Tuning a minibinder against a TIGR01244 family phosphatase

The target was a TIGR01244 family phosphatase from Hyphomicrobiales, possibly one domain of the full protein: MFFFRGSKPSIRKIDDRCSISGQIGVDDVKAIAEAGFKAIVCSRPDNEQSGQPAFADIAREARKHGLAAAHIPVSGFLTQSQAMRFRETMDAVDGPVLVYCLSGARAASLYSTYRK

The starting design was a 67-residue minibinder: DLFFDFFFKADLRELNMITKAIDYFYYYGKDDEDLEKKIKEFLKEFGFFDEKFIELAVKVIKDFLNQ

The two are predicted to dock like this:
């Protein structure tokens, strides 16, 4: 199976407010906007891996498509400060949000703090 | 529904464990033939010994690795 290079990110819907994903690319942002998402939240610190798309480039493309973009990087233990920033971000967006990191796991963890 | 049950019921320690495990195995062996055994060893090193919890966590971790 050789579709990993150039493969679309796997988006998992949690509910009507949140979907999670592994790392996205700039080229994915248009499709994300067309799918009806209103915001993209990155929970991955920049420079975790060689060749990683920078959040600034994702955010620039998101703005071109009318999407809000926020960066809430989690590099160690998930903190109450990160959960509070995430809550503020979610409360500022009316509609579905895509939250991504490397694998989606940090994104899911952030959302669980909001929905609880 | 297994995925959602775990994440919405997990406390902060459990959330941090599962996140570290997924990111670790994402880089180091999602296709390893001994993956489940190695995940269980990782969870025990992180201080989790309840077999019911371990079996649930393994399933959630593998689900993320196969996405």
């Amino acid at each position: 199976m050789f579709f990993f290079r150039g493969s679309k990110p796997s988006i998992r819907k949690i509910d009507d407010r949140c979907s999670i994903s592994g790392q996205i690319g700039v080229d994915d942002v248009k499709a994300i906007a067309e799918a009806g998402f209103k915001a993209i939240v990155c929970s991955r610190p920049d420079n975790e891996q060689s060749g990683q798309p920078a959040f600034a480039d994702i955010a620039r493309e998101a703005r071109k498509h009318g999407l809000a973009a926020a960066h809430i990087p989690v590099s160690g233990f998930l903190t109450q400060s990160q959960a509070m920033r995430f809550r503020e971000t979610m409360d500022a967006v009316d509609g579905p949000v895509l939250v991504y990191c490397l694998s989606g796991a940090r994104a899911a963890s952030l959302y669980s703090t909001y929905r609880k | 529904d297994l995925f959602f049950d775990f994440f919405f019921k997990a406390d902060l320690r459990e959330l941090n464990m599962i996140t570290k495990a997924i990111d670790y195995f994402y880089y180091y062996g999602k296709d390893d033939e001994d993956l489940e055994k190695k995940i269980k060893e990782f969870l025990k090193e992180f201080g989790f010994f309840d077999e019911k919890f371990i079996e649930l966590a393994v399933k959630v971790i593998k689900d993320f690795l196969n996405q």

The site centred on a target helix running from Ala105 to Arg115. It was flanked by strand residues Arg12, Ile14 and Ile20 and by loops carrying Phe77, Leu78, Leu102 and Ser103. All structures and binding outcomes here were computational estimates, and none was measured.

The first mutant carried F3K, and predicted binding was about the same as for the starting design. Phe3, in the binder's opening loop, had packed against the target's Arg12, Ile14, Ile20 and Ala108. Lysine kept only the Arg12 contact, placing like charges close together. The binder's Phe4 picked up Ile20, which may have offset the loss. The edit was not kept.

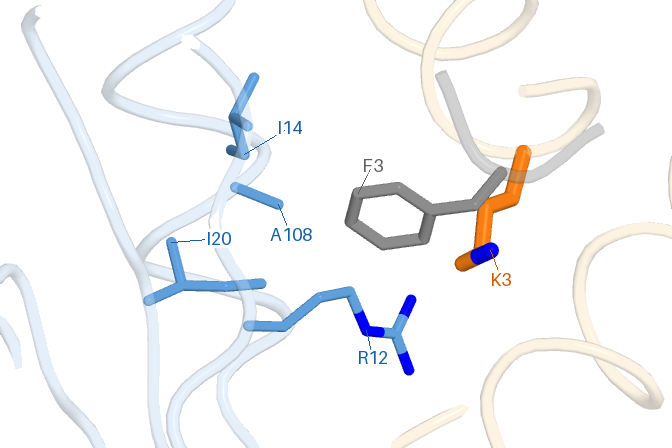
F3K beside target Arg12, Ile14, Ile20 and Ala108, with the old side chain gray, the new one orange and target residues blue. Dashes in these pictures mark polar contacts in a single prediction; the discussion ignores those that don't recur across predictions.

F8Y with I22R scored far below the starting design. Phe8, on the binder's first helix, had lain against the target's Ile14, Tyr111, Ser112 and Arg115, while Ile22 on the second helix had touched target Ala105. The mutant could not be placed reliably. A long, charged arginine beside that small nonpolar residue was a plausible cause, but the new tyrosine hydroxyl could also have contributed.

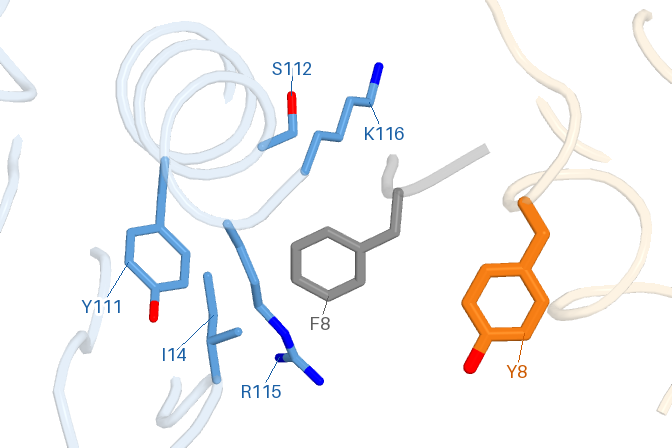
F8Y, laid onto the earlier pose, near target Ile14, Tyr111, Ser112 and Arg115.

Pairing D11W with D63E had a strongly negative predicted effect. The binder's loop residue Asp11 had only grazed target Lys116, whereas Asp63 on its fourth helix had formed a salt bridge with target Arg12. Glutamate preserved the charge with a longer reach, and tryptophan added considerable bulk. No dependable binding geometry emerged to show which mattered.

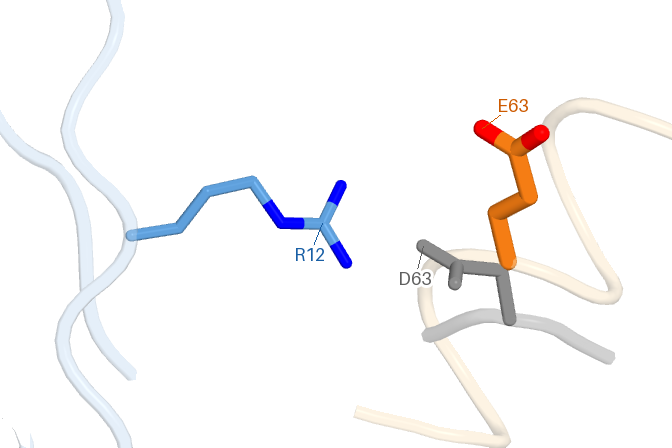
D63E with target Arg12.

F8A together with D63N left predicted binding roughly level, and neither edit was retained. Alanine gave up the ring's packing and merely brushed target Lys116, while the neutral asparagine lost the salt bridge and hardly reached target Arg12. Either those interactions were dispensable here, or a benefit from one edit masked a cost from the other.

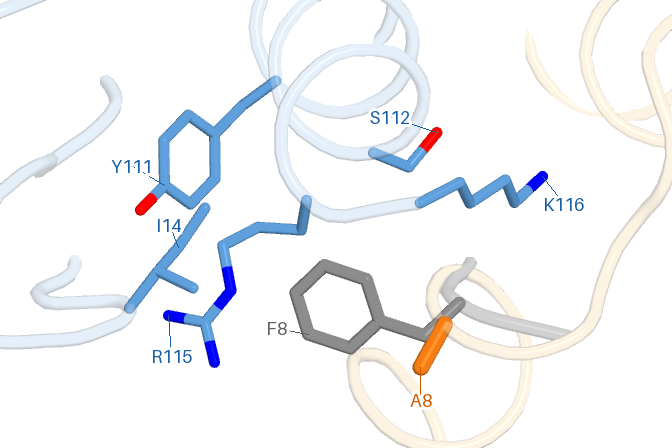
F8A near target Ile14, Tyr111, Ser112, Arg115 and Lys116.

With F8L alone, predicted binding was stronger, and this mutant became the working design. Leucine kept the contacts with target Ser112 and Arg115 but released Ile14 and Tyr111. The binder's Phe4, one helical turn away, now packed against Tyr111, Ser112 and Arg115. The smaller side chain apparently made room for its neighbour's ring, although binder Phe3 lost target Ala108 and binder Lys20 lost target Phe77.

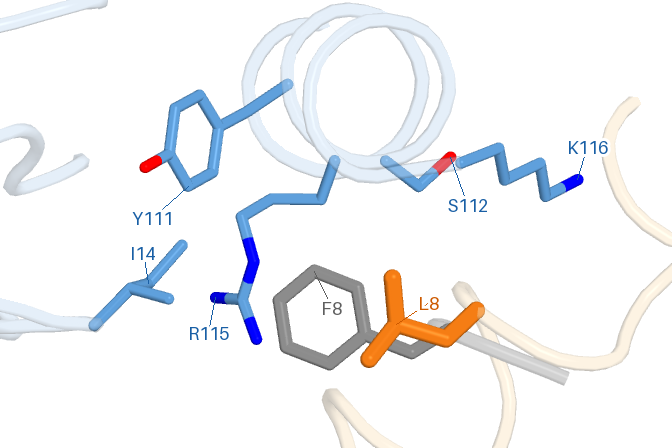
F8L near target Ile14, Tyr111, Ser112 and Arg115.

The next mutant, L8F with L12F, scored below the working design. The restored Phe8 reclaimed its old patch, and the binder's Phe4 lost its new contacts, supporting the idea that the two rings competed for one surface. On the second helix, position 12 also moved from target Leu78 to Thr113, so the decline could not be assigned to the reversal alone.

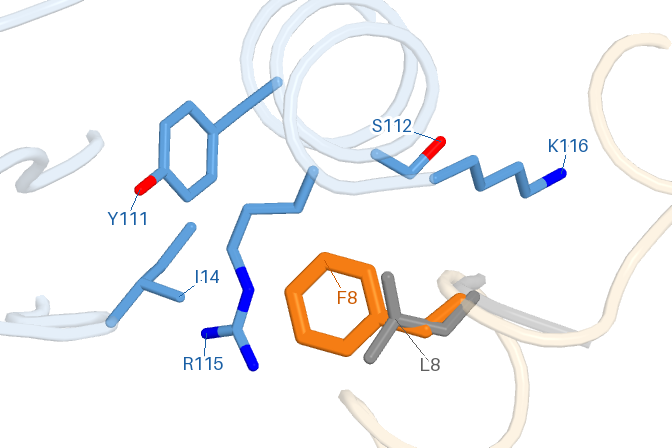
L8F near target Ile14, Tyr111, Ser112 and Arg115.

F3D made no appreciable difference to predicted binding and was not adopted. Phe3 had packed on target Arg12 and Ile20, whereas aspartate made no lasting contact, even with the oppositely charged arginine. The binder's Leu2 stepped in against Arg12 and Ile14, and its Asp23 lost a hydrogen bond to target Ser103. As with lysine, a neighbour seemed able to cover for the missing ring.

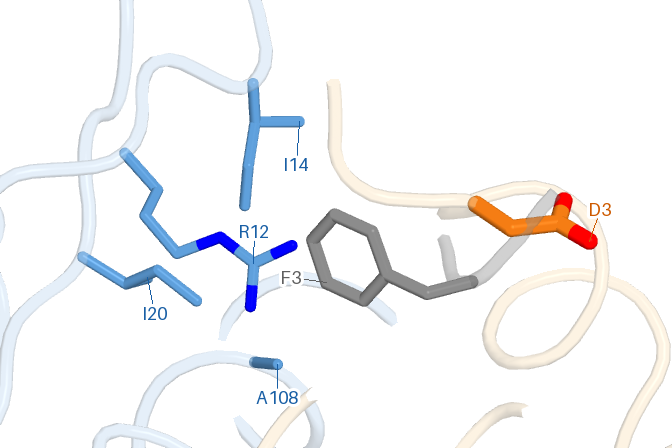
F3D beside target Arg12, Ile14, Ile20 and Ala108.

Combining F3L and L15Y gave weaker predicted binding. Leu3 shifted to target Ala105. Tyr15, on the second helix, kept leucine's packing against target Ser109 and added hydrogen bonds to Ser112 and Lys116. Elsewhere, the binder's Asp63 lost its salt bridge, Leu8 left target Arg115, and Phe64 traded target Ile20 for Arg12. The new hydrogen bonds seemed to come at the price of a rearranged interface.

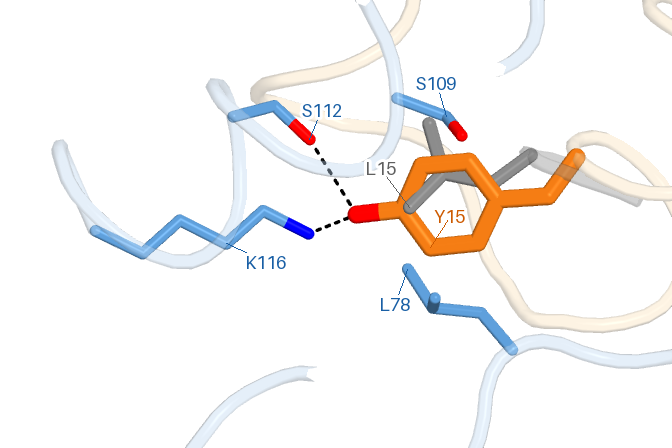
L15Y near target Leu78, Ser109, Ser112 and Lys116.

Y27K scored above the working design and replaced it, joining F8L. In the previous model, Tyr27 on the binder's second helix had hydrogen-bonded to target Gln49. Lysine instead packed against target Leu102. Its flexible hydrocarbon stem may have suited that leucine while leaving the charged tip in water.

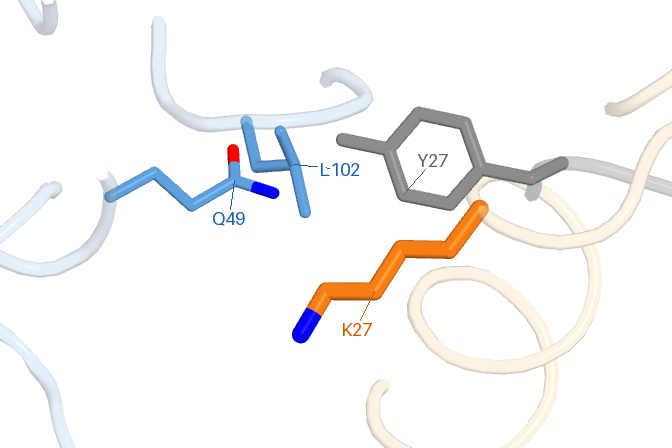
Y27K with target Gln49 and Leu102.

Predicted binding was far weaker with D23Y. Asp23, on the binder's second helix, had packed against target Leu102, hydrogen-bonded to Ser103 and formed a salt bridge with Arg106. Tyrosine removed the negative charge and brought a large ring, and the mutant had no trustworthy placement. This polar spot probably needed a compact acidic partner.

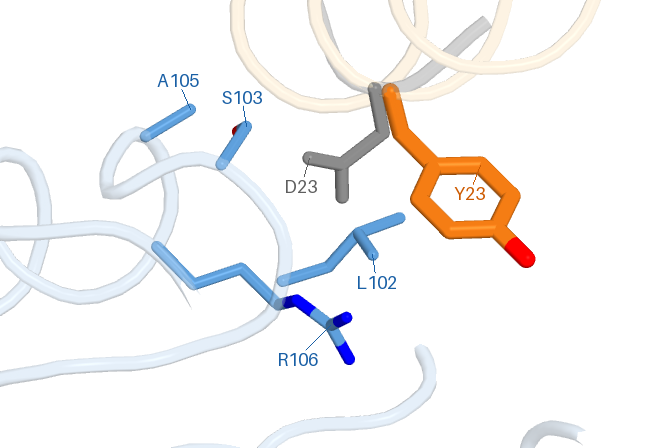
D23Y, laid onto the earlier pose, near target Leu102, Ser103 and Arg106.

L15Y on its own had a large negative predicted effect. Leucine had rested against target Ser109, and with tyrosine the binder's position became uncertain. The ring may have been too large to fit there without moving the binder. The contacts did not explain why the earlier Tyr15 mutant, which differed at positions 3 and 27, had fared less badly.

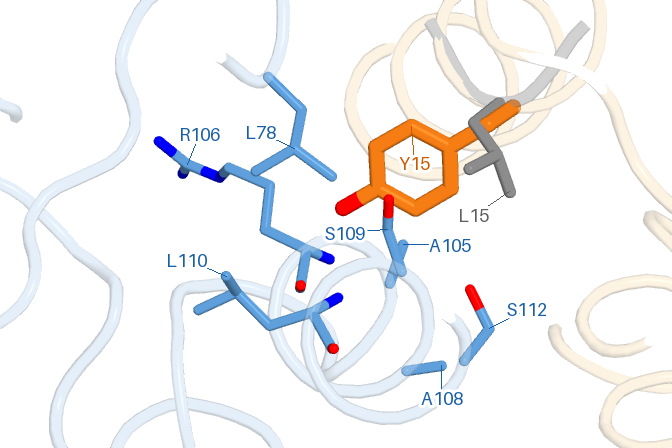
L15Y, laid onto the earlier pose, near target Leu78, Ser109 and Ser112.

The D63Q mutant scored below the working design. The salt bridge to target Arg12 gave way to a hydrogen bond involving the backbone. The binder's Phe64 gained target Ala108, while its Asp23 lost target Leu102. Losing the charge may have mattered, but neutral asparagine had been tolerated alongside F8A, so side-chain length or context probably counted too.

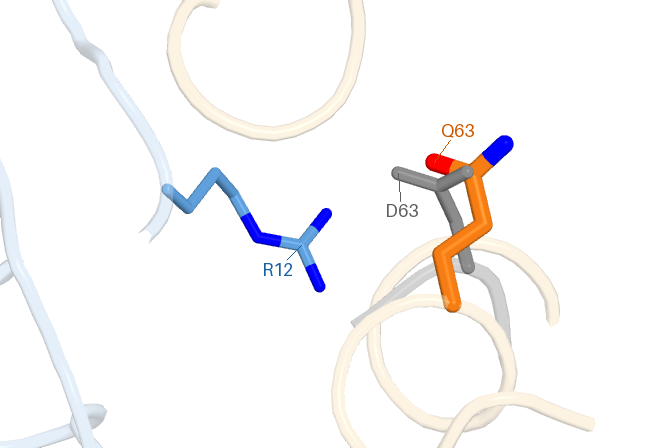
D63Q with target Arg12.

For F3D with N16D the predicted effect was positive, and both edits entered the working design. Asp3 abandoned phenylalanine's contacts with target Arg12, Ile14 and Ile20. Asp16, on the second helix, packed against target Phe77 just as asparagine had, and the binder's Leu8 lost target Ser112. These contacts did not explain the gain, though extra negative charge may have complemented a site rich in arginine. F3D had been neutral in an earlier background, which pointed toward N16D, but that edit was never tested alone.

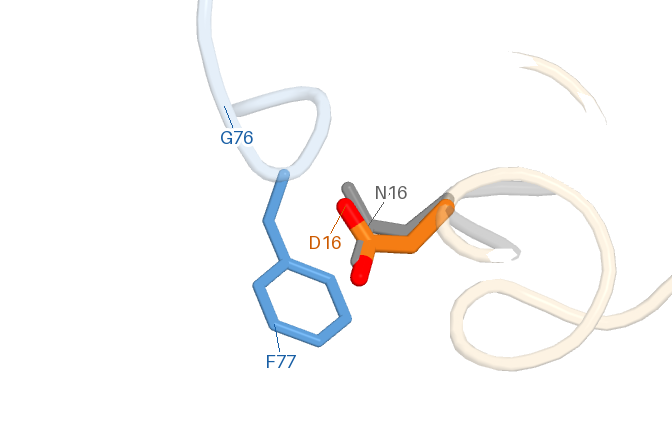
N16D beside target Gly76 and Phe77.

T19F with L43I scored far below the new working design. Thr19, on the binder's second helix, had sat against target Ala105 and Arg106. Phenylalanine kept those contacts and reached Val74, but the binder's Phe7 lost target Ser109, as though the ring had wedged the surfaces apart. Position 43, on the third helix, made no persistent target contact with either side chain.

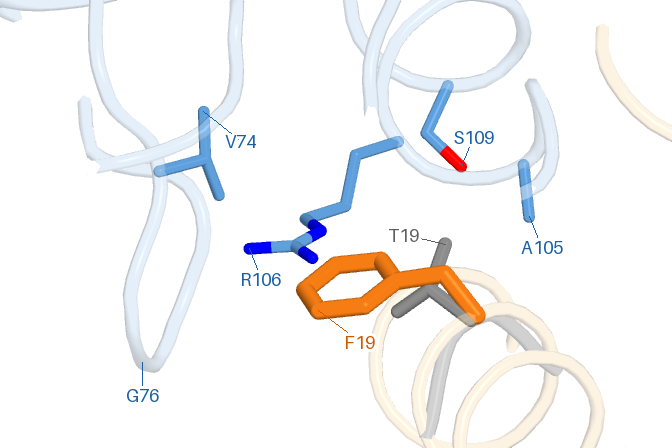
T19F near target Val74, Ala105, Arg106 and Ser109.

F4M and F64Q together made predicted binding much weaker. The binder's Phe4 had covered target Ile14, Ala108, Tyr111 and Ser112, and its Phe64 had covered Ile20, Gly104 and Ala105. With flexible methionine and polar glutamine in their places, no convincing complex formed in the model. At least one ring was probably important for covering this largely nonpolar surface.

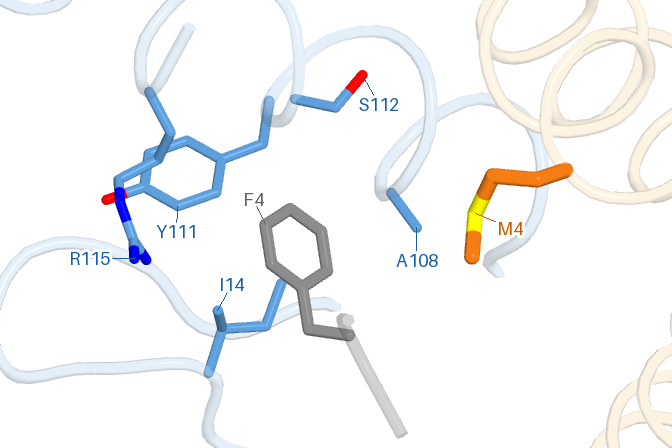
F4M, laid onto the earlier pose, near target Ile14, Ala108, Tyr111 and Ser112.

When T19F was paired with N66L, the predicted effect was strongly negative. Asn66, on the binder's fourth helix, had made no regular target contact, whereas Thr19 had lain directly against target Ala105 and Arg106. The mutant's orientation was unresolved, and position 19 was the likelier cause.

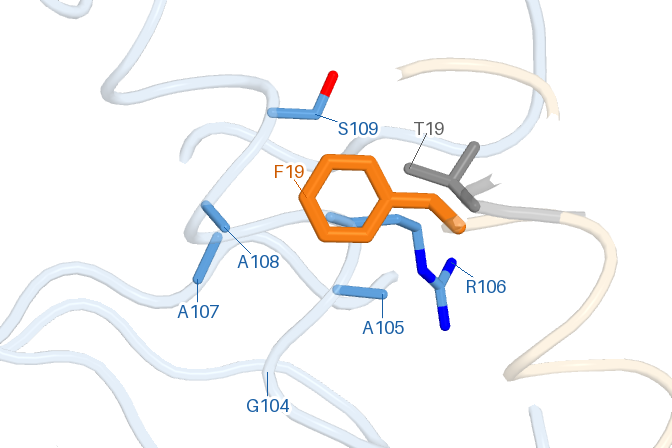
T19F, laid onto the earlier pose, near target Gly104, Ala105, Arg106 and Ser109.

T19F alone also scored far below the working design. Threonine's snug contact with target Ala105 and Arg106 gave way to a model with no reliable placement. This edit was therefore enough to produce the drop, probably because the ring needed more space than the facing helix allowed.

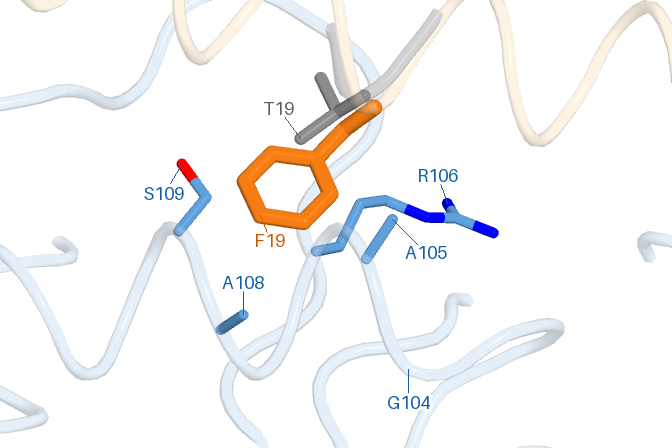
T19F, laid onto the earlier pose, near target Ala105, Arg106, Ala108 and Ser109.

With D11S and T19F, predicted binding was again far weaker. Neither aspartate nor serine at binder position 11 held a target contact. Phe19 added target Val74 to Ala105 and Arg106, and the binder's Leu8 regained target Ser112, but its Phe7 again left target Ser109. The extra packing did not appear to compensate for the bulk at position 19.

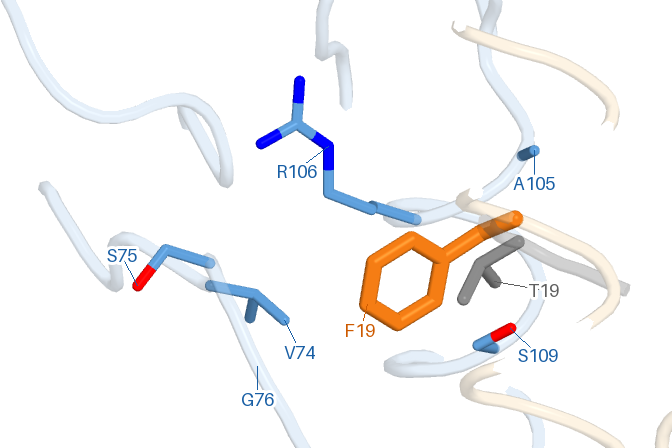
T19F near target Val74, Ser75, Ala105, Arg106 and Ser109.

The best design overall carried F3D, F8L, N16D and Y27K, and its predicted binding was far stronger than at the start, with a confidently modelled interface: DLDFDFFLKADLRELDMITKAIDYFYKYGKDDEDLEKKIKEFLKEFGFFDEKFIELAVKVIKDFLNQ

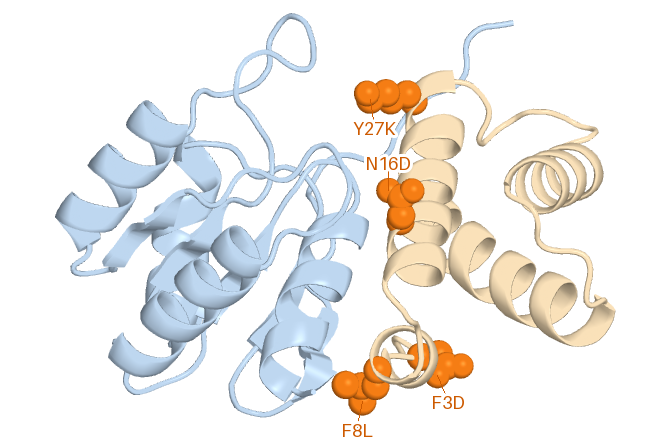
The final complex, with the target pale blue, the binder pale orange and side chains that differ from the start as orange spheres.

Taken together, the predictions favored nonpolar cover for the target's Ile14, Ile20, Ala105 and Ala108. Binder Phe4 and Phe64 supplied much of it, although they were only tested together, and Phe7 and Ile22 contributed further packing. Leucine suited position 8, apparently by leaving room for Phe4. Against the target helix, the models preferred the modest size of Leu15 and Thr19. They also favored Asp23 facing target Ser103 and Arg106, Lys27 beside target Leu102 and, less decisively, Asp63 facing target Arg12. Binder position 3 tolerated either charge, and aspartate there was favorable in combination with Asp16 beside target Phe77.

The clearest thing to avoid was an aromatic ring at binder position 15, 19 or 23. The predictions also argued against glutamine at 63 and against giving up both Phe4 and Phe64. On this surface, a side chain that left its neighbours well seated tended to do better than one that simply reached more of the target.